The target was a protein from Ignicoccus annotated as 30S ribosomal protein S18, possibly represented here by a single domain. Its binding site comprised several β-strands with exposed aromatic and aliphatic side chains, bordered by loops carrying charged and aromatic residues.

Target sequence: MLSHIILHYDTSIVALIGDEIVGYAFSAVEVKRGKRCIHLLNIAVDPKFQGIGIGKAMLERIVEIACEKGIDCIVLEVSVANQRAIKFYEANGFKKVDLLKNYYPWGEDAYLMIRNIVKCRA

Starting 91-residue minibinder: MSEGREFKSMEEIENVIEEEAKEMMEKLKGMDPKKARFTLQREFQKYFMKVMKLSRQLRKKGLVLRVPISIKFDEKGRPYLDKIRVRVRKR

The two are predicted to dock like this:
Amino acid sequence: MLSHIILHYDTSIVALIGDEIVGYAFSAVEVKRGKRCIHLLNIAVDPKFQGIGIGKAMLERIVEIACEKGIDCIVLEVSVANQRAIKFYEANGFKKVDLLKNYYPWGEDAYLMIRNIVKCRA
Amino acid sequence: MSEGREFKSMEEIENVIEEEAKEMMEKLKGMDPKKARFTLQREFQKYFMKVMKLSRQLRKKGLVLRVPISIKFDEKGRPYLDKIRVRVRKR
């Protein structure tokens, strides 16, 4: 089913089934208060292939990349209205750590969610 | 099936993709960090959508597109392009 996940560079990845791109995760390295974190800017799986673990596999690949680079956490913002994404992140080790009121220009709130990288096994 | 523009060479594809990323990041310079973050998210999503579509088109021709890109944030939270290397190769 899922053929493999290719590291395009550093922290951004694509997921493949055969030769088709079926998902991607766009992320960037951020330094906040002296800590290096991966800021997950977008993660998406082709609707045709949702529900079979591709999103989880991409997150685990990002954790492996963080370990290789000595990065301590993965951080993201998600709309409080996006229950599906929130459940997905919580199932994958992310925790809500703040409520960012009026985060979006039109006044919508976001949760700040973090996954700490505490176990690095090669 | 789309009847759009055809790229003349793999090198042209690589150059266009790399130039578009650099131009996008240049426009973020000087922006307030919050504006730069929202702008980056919007523009990079559009950028990656183009990359994915092109990757699928090239795959049908036996070619593999790779766009490794690294963006970091400075202490003020301003994004910058760390590294990009675009490659198109035969499978």
């Amino acid at each position: 089913m899922l053929s493999h996940i290719i590291l395009h560079y550093d922290t951004s990845i694509v997921a493949l089934i055969g030769d088709e791109i079926v998902g991607y995760a766009f992320s960037a390295v951020e330094v906040k208060r002296g800590k290096r974190c991966i800021h997950l800017l977008n993660i998406a799986v082709d609707p045709k292939f949702q529900g079979i673990g591709i999103g989880k596999a991409m997150l685990e690949r990002i954790v492996e990349i963080a370990c290789e680079k000595g990065i301590d956490c993965i951080v993201l913002e998600v709309s409080v209205a996006n229950q599906r994404a929130i459940k997905f992140y919580e199932a994958n080790g992310f925790k809500k750590v703040d409520l960012l009121k009026n985060y979006y220009p039109w006044g919508e709130d976001a949760y700040l969610m973090i996954r700490n990288i505490v176990k690095c096994r090669a | 099936m789309s009847e759009g523009r055809e790229f003349k060479s793999m090198e042209e594809i690589e150059n266009v993709i790399e130039e578009e990323a650099k131009e996008m990041m240049e426009k973020l310079k000087g922006m307030d960090p919050k504006k730069a973050r929202f702008t980056l998210q919007r523009e990079f999503q559009k950028y990656f959508m183009k990359v994915m579509k092109l990757s699928r088109q090239l795959r049908k021709k036996g070619l593999v597109l790779r766009v490794p890109i690294s963006i970091k944030f400075d202490e003020k939270g301003r994004p910058y392009l760390d590294k990009i290397r675009v490659r198109v190769r035969k499978r």

All structures and binding effects were computed, and none of the binders was made or assayed. The starting design met the site with its second helix, a loop and adjoining strands. A script chose substitutions in the binder, and each variant was made from and compared with the incumbent, the best design up to that point.

F44L, in the second helix, decreased predicted affinity. Binder F44 had packed against target F26, and the variant could not be placed on the target with confidence. In this background, the smaller leucine may have covered too little of the target ring.

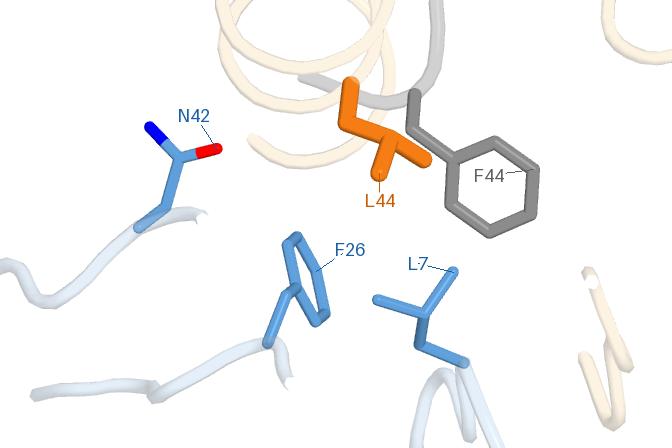
F44L near target F26 and N42, with the old side chain in gray, the new one in orange and target residues in blue. Throughout, dashed lines are the polar contacts of just the one model drawn; the description keeps to bonds found in a majority of the models.

With F38Y/F48L, both in the same helix, the modelled interface deteriorated. Binder F38 had lain against the target loop of Y103, Y104 and P105, whereas binder F48 had no consistent contact. An added hydroxyl might fit poorly against that loop, but no reliable binding mode emerged and the two effects could not be separated.

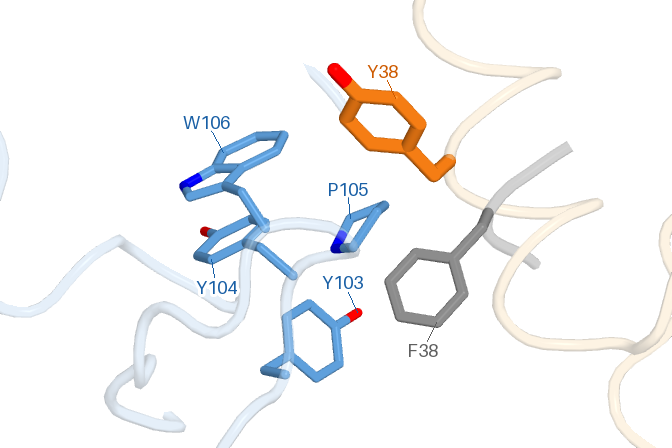
F38Y beside target Y103, Y104, P105 and W106.

The helical pair R56M/R59Y also lowered predicted affinity. Binder R59 had formed a salt bridge with target D19, while binder R56 had no stable partner. The variant shed two positive charges near an acidic loop, but its placement was too uncertain to establish the cause.

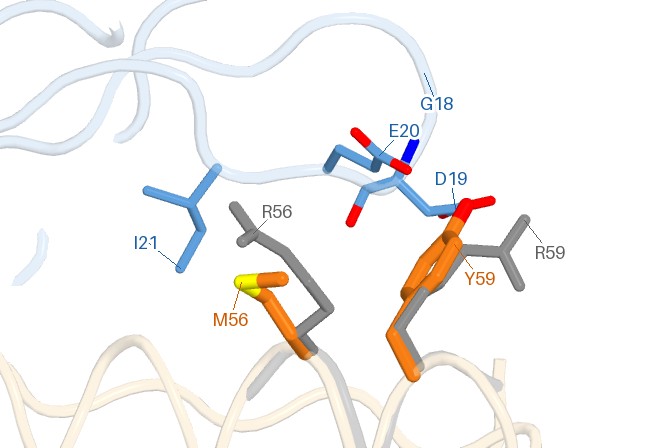
R56M/R59Y, overlaid on the earlier design's pose, near target D19, E20 and I21.

F38Y/F73E worsened the modelled interface and left the binder's position unresolved. Besides altering the ring against target Y103 to P105 again, it removed binder F73, which had packed on target A28 and E30 from the second strand. A glutamate there could be repelled by target E30, although its effect was not isolated.

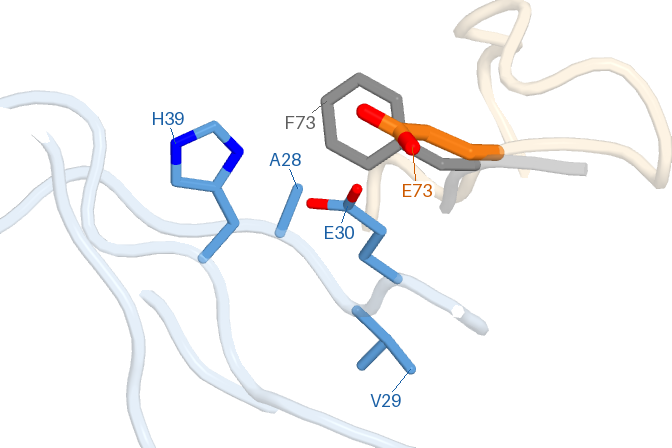
F73E, overlaid on the earlier design's pose, beside target A28 and E30.

Predicted affinity fell with P68E. This binder loop proline had rested against target H8 and Y9, and the variant had no well-defined binding mode. Proline both restrains the backbone and offers a nonpolar surface to aromatic rings, and glutamate probably supplied neither.

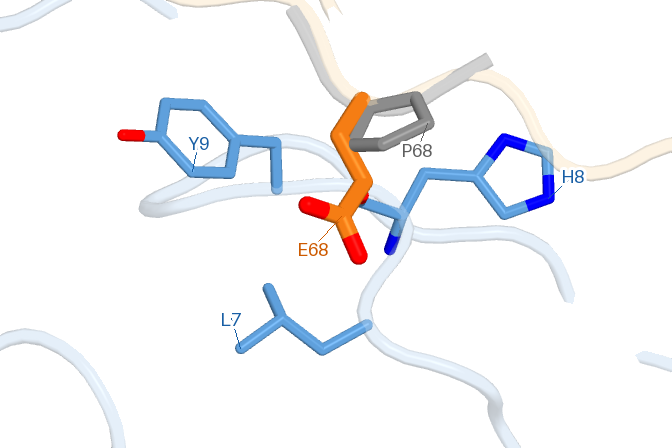
P68E, overlaid on the earlier design's pose, beside target H8 and Y9.

I71V, in the second strand, improved the modelled interface and became the incumbent. Valine packed on target F26 as isoleucine had, and binder M52 gained a contact with target D46. Removing one carbon while keeping a strand-favoring branched side chain may have let the binder settle differently, but the local contacts did not explain the gain.

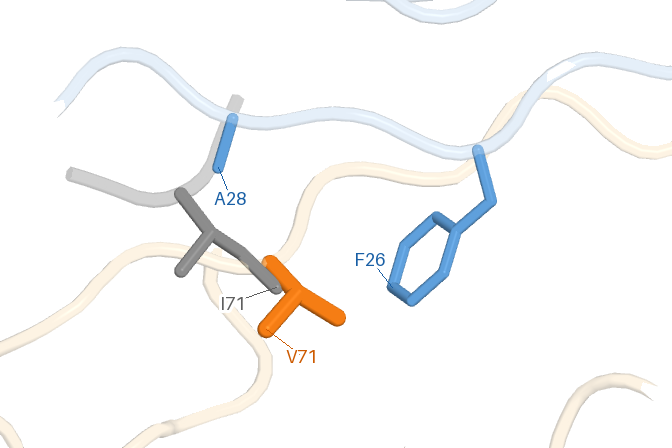
I71V beside target F26 and A28.

V64H, in the first strand, reduced predicted affinity. Both valine and histidine packed against target D19, so the contacts offered no clear reason for the decline.

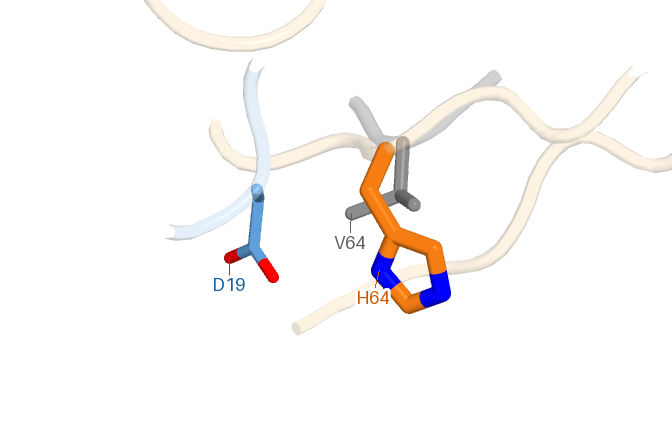
V64H beside target D19.

The modelled interface deteriorated with R66Y, in the same strand. Binder R66 had packed on target L16 and engaged target D19 through both a salt bridge and a hydrogen bond to its backbone. Tyrosine kept no consistent contact, and the hydrogen bond from binder S55 to the backbone of target I21 disappeared too. The loss of two like-charge approaches elsewhere evidently did not compensate. Arginine's reach and charge appeared to suit this acidic loop.

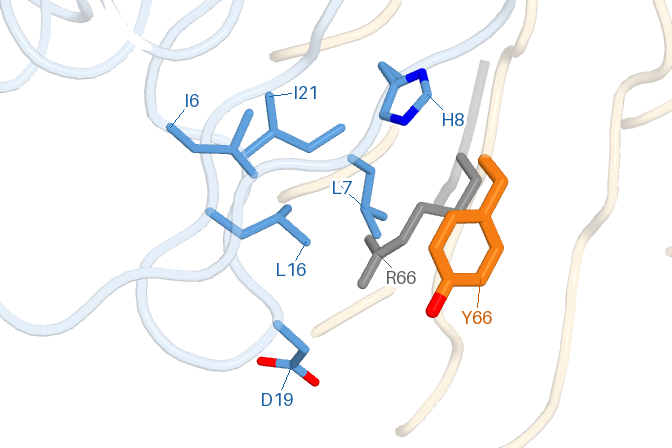
R66Y near target L16, D19 and I21.

R66P/R85E decreased predicted affinity. It removed the same arginine contacts with target L16 and D19 and put proline in a strand, where it can disrupt backbone hydrogen bonding. Binder R85, in the third strand, had only grazed target Y9. Position 66 was therefore the likelier cause, although the variant's placement was uncertain.

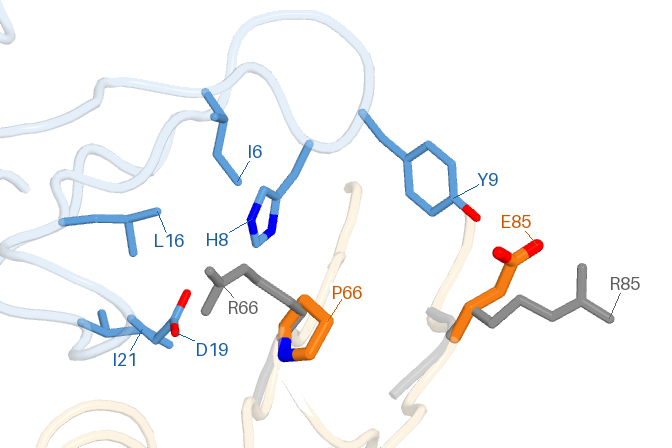
R66P/R85E, overlaid on the earlier design's pose, near target Y9, L16 and D19.

Q41I/K72Y produced a poorer modelled interface, with no dependable binding mode. Binder Q41, in the helix, had packed on target L41 and hydrogen-bonded to its backbone, while its own backbone bonded to target N42. Binder K72, in the second strand, had scarcely reached target D10. Isoleucine cannot make side-chain hydrogen bonds, which may have contributed.

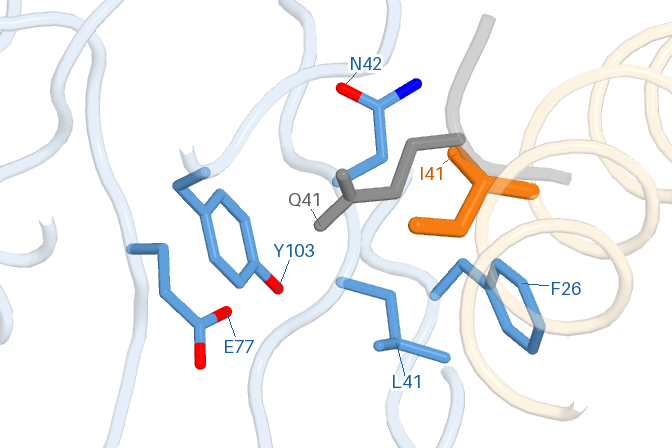
Q41I near target L41, N42 and E77.

Predicted affinity dropped with the helical pair S55D/L58A. Binder S55 had packed on target I21 and hydrogen-bonded to its backbone, whereas binder L58 had no regular contact. The variant's position was unresolved, but aspartate would plausibly be unwelcome so near target D19 and E20.

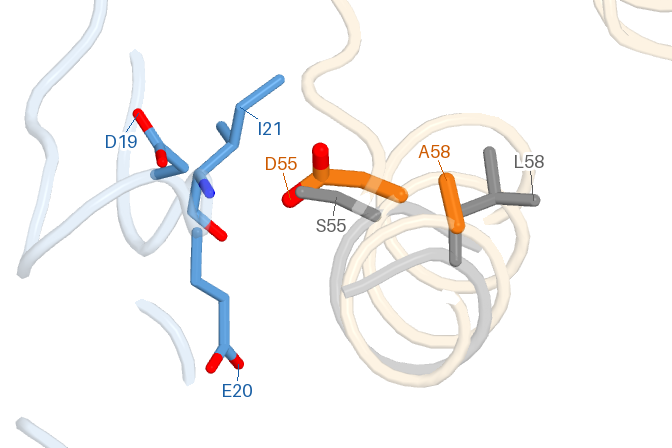
S55D/L58A, overlaid on the earlier design's pose, near target D19, E20 and I21.

R59Y alone also decreased predicted affinity and prevented confident placement. In this incumbent, binder R59 made only marginal contact with target D19 and E20, so a broken salt bridge could not account for the result. Longer-range attraction to those acidic residues may have mattered.

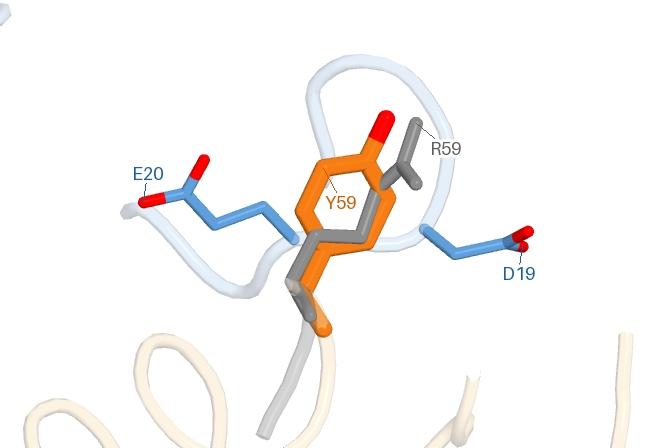
R59Y beside target D19 and E20.

With L40P/F73Y, the modelled interface deteriorated sharply and no reliable arrangement remained. Binder L40 had packed on target F26, and binder F73 on target A28, E30 and L41. Proline probably distorted the second helix, and the effect of the added hydroxyl at position 73 could not be judged separately.

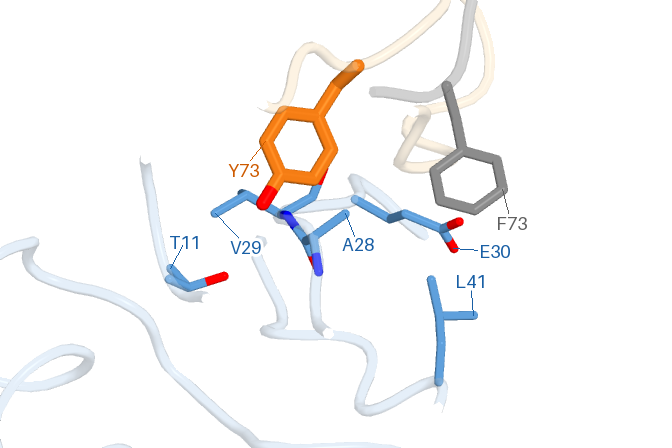
F73Y, overlaid on the earlier design's pose, near target A28, E30 and L41.

R37N/F48S, both in the helix, increased predicted affinity substantially and replaced the incumbent. Binder R37 had formed a salt bridge with target E30 and both packed on and hydrogen-bonded to target H39; asparagine instead hydrogen-bonded to target Y103. Serine at position 48 still packed on target Y24.

Elsewhere, binder F44 and Q45 gained packing and a hydrogen bond, respectively, with target N42, and binder V51 reached target Y24. Hydrogen bonds from binder V67 to target H8 and binder S70 to target D10 were lost, as was the like-charge approach of binder D82 to target D10. Two smaller side chains may have allowed the helix to sit closer, but neither could be credited alone.

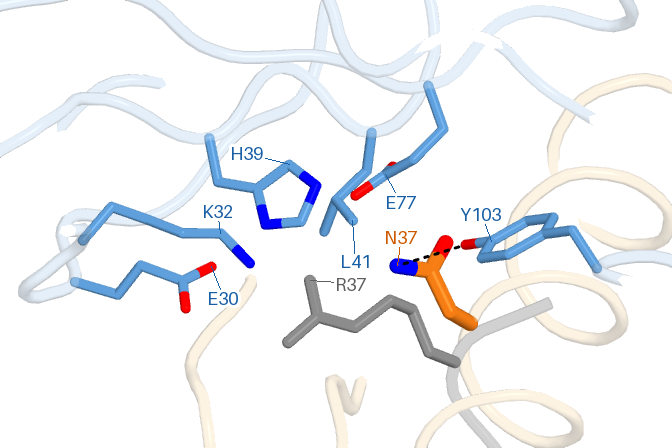
R37N near target E30, H39 and Y103.

F44L/Y47W improved the modelled interface and was carried forward. Binder F44 had by then packed on target Y24, F26 and N42, and leucine retained only target F26. Binder Y47 had lacked a steady contact, whereas tryptophan packed on both target Y24 and F26. Its broad ring may have supplied the coverage that leucine lacked when introduced alone, although the background had also changed since then.

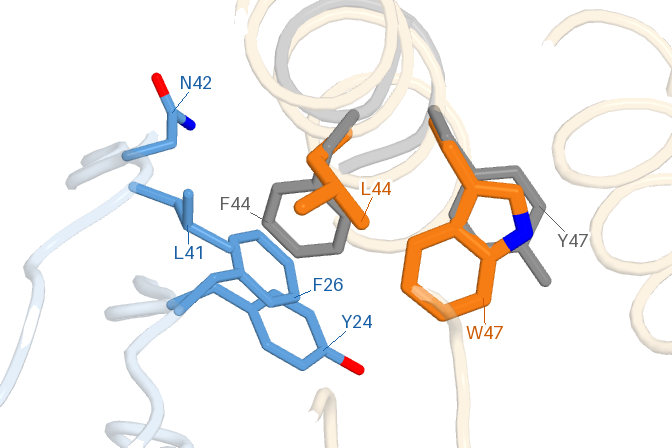
F44L/Y47W beside target Y24 and F26.

A large decrease in predicted affinity followed R42L/S55L, both in the helix. Binder R42 had only brushed target W106, while binder S55 had packed on target I21 and hydrogen-bonded to its backbone. Leucine could not keep that bond and may have crowded the site, though the variant was not placed reliably enough to show this.

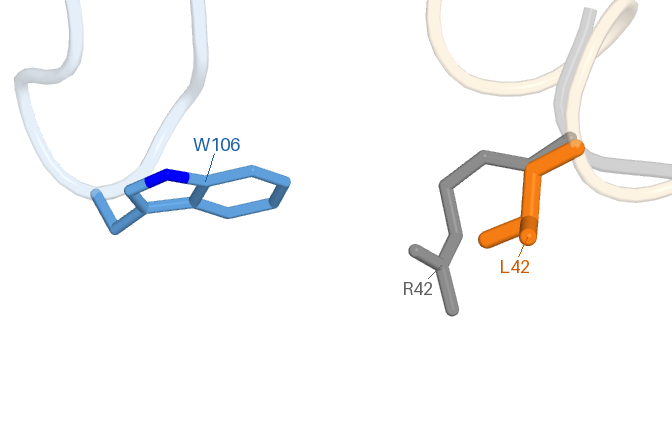
R42L, overlaid on the earlier design's pose, beside target W106.

P68E/K72M made the modelled interface much worse, leaving the binding mode undefined. It removed the proline against target H8 and Y9, a change already unfavorable alone, together with the salt bridge that binder K72 now formed with target D10. Both losses may have loosened this edge of the interface.

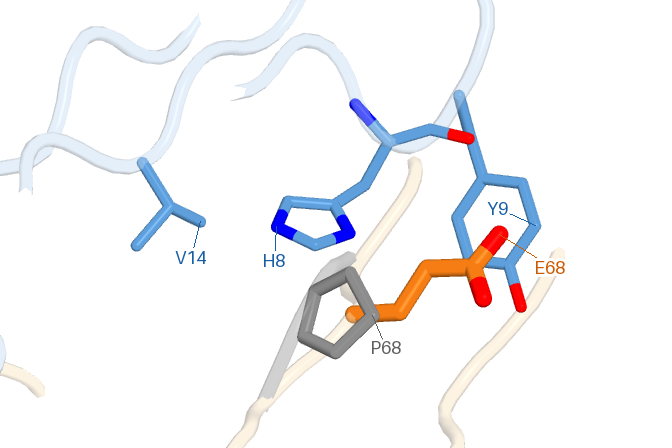
P68E, overlaid on the earlier design's pose, near target H8 and Y9.

Predicted affinity decreased steeply with L65Y, in the first strand. Binder L65 had packed against target I21, and the variant found no convincing position on the target. The larger, more polar tyrosine probably fitted this aliphatic contact poorly.

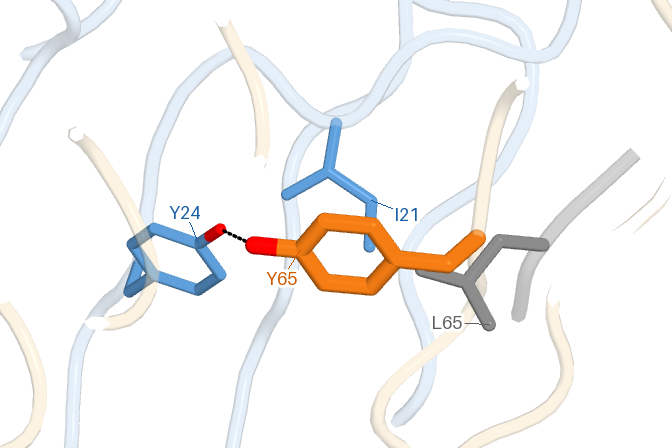
L65Y beside target I21 and Y24.

The best design overall carried R37N/F44L/Y47W/F48S/I71V. Its interface was modelled with confidence, and its predicted affinity was far above that of the starting design.

Final sequence: MSEGREFKSMEEIENVIEEEAKEMMEKLKGMDPKKANFTLQRELQKWSMKVMKLSRQLRKKGLVLRVPISVKFDEKGRPYLDKIRVRVRKR

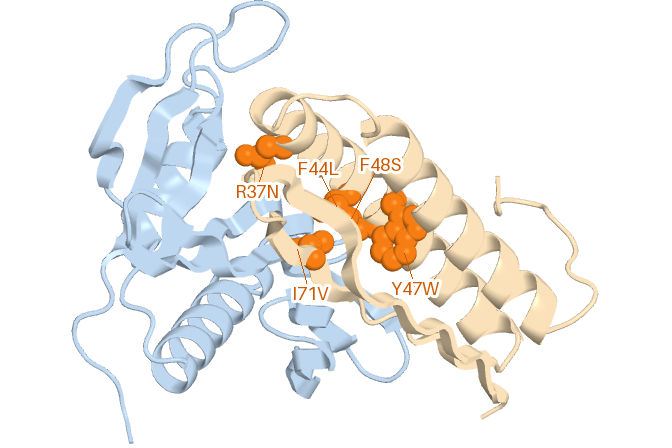
The final complex, with the target in pale blue, the binder in pale orange and side chains that differ from the start as orange spheres.

For this target, the predictions favored a largely nonpolar center over target I21, Y24 and F26. In the binder, this meant tryptophan at 47 alongside leucine at 44, a small serine at 48, and aliphatic side chains at 51, 52, 65 and 71. At the flanks, binder F38 covered target Y104 and P105, binder P68 met target H8 and Y9, and binder F73 lay across target A28, E30, H39 and L41.

The favored polar contacts were binder N37 with target Y103, binder Q41 and Q45 with target E77 and N42, and binder S55 with the backbone of target I21. Positive charge suited the acidic rim, with binder R66 and R59 facing target D19 and E20, and binder K72 paired with target D10.

Single substitutions argued against tyrosine at binder positions 59, 65 and 66, histidine at 64, glutamate at 68, and leucine at 44 in the starting background. With less certainty, because they came in pairs, the predictions also disfavored proline within the helix or first strand, tyrosine at 38, an acidic or bulky residue at 55, and replacement of binder Q41 or F73.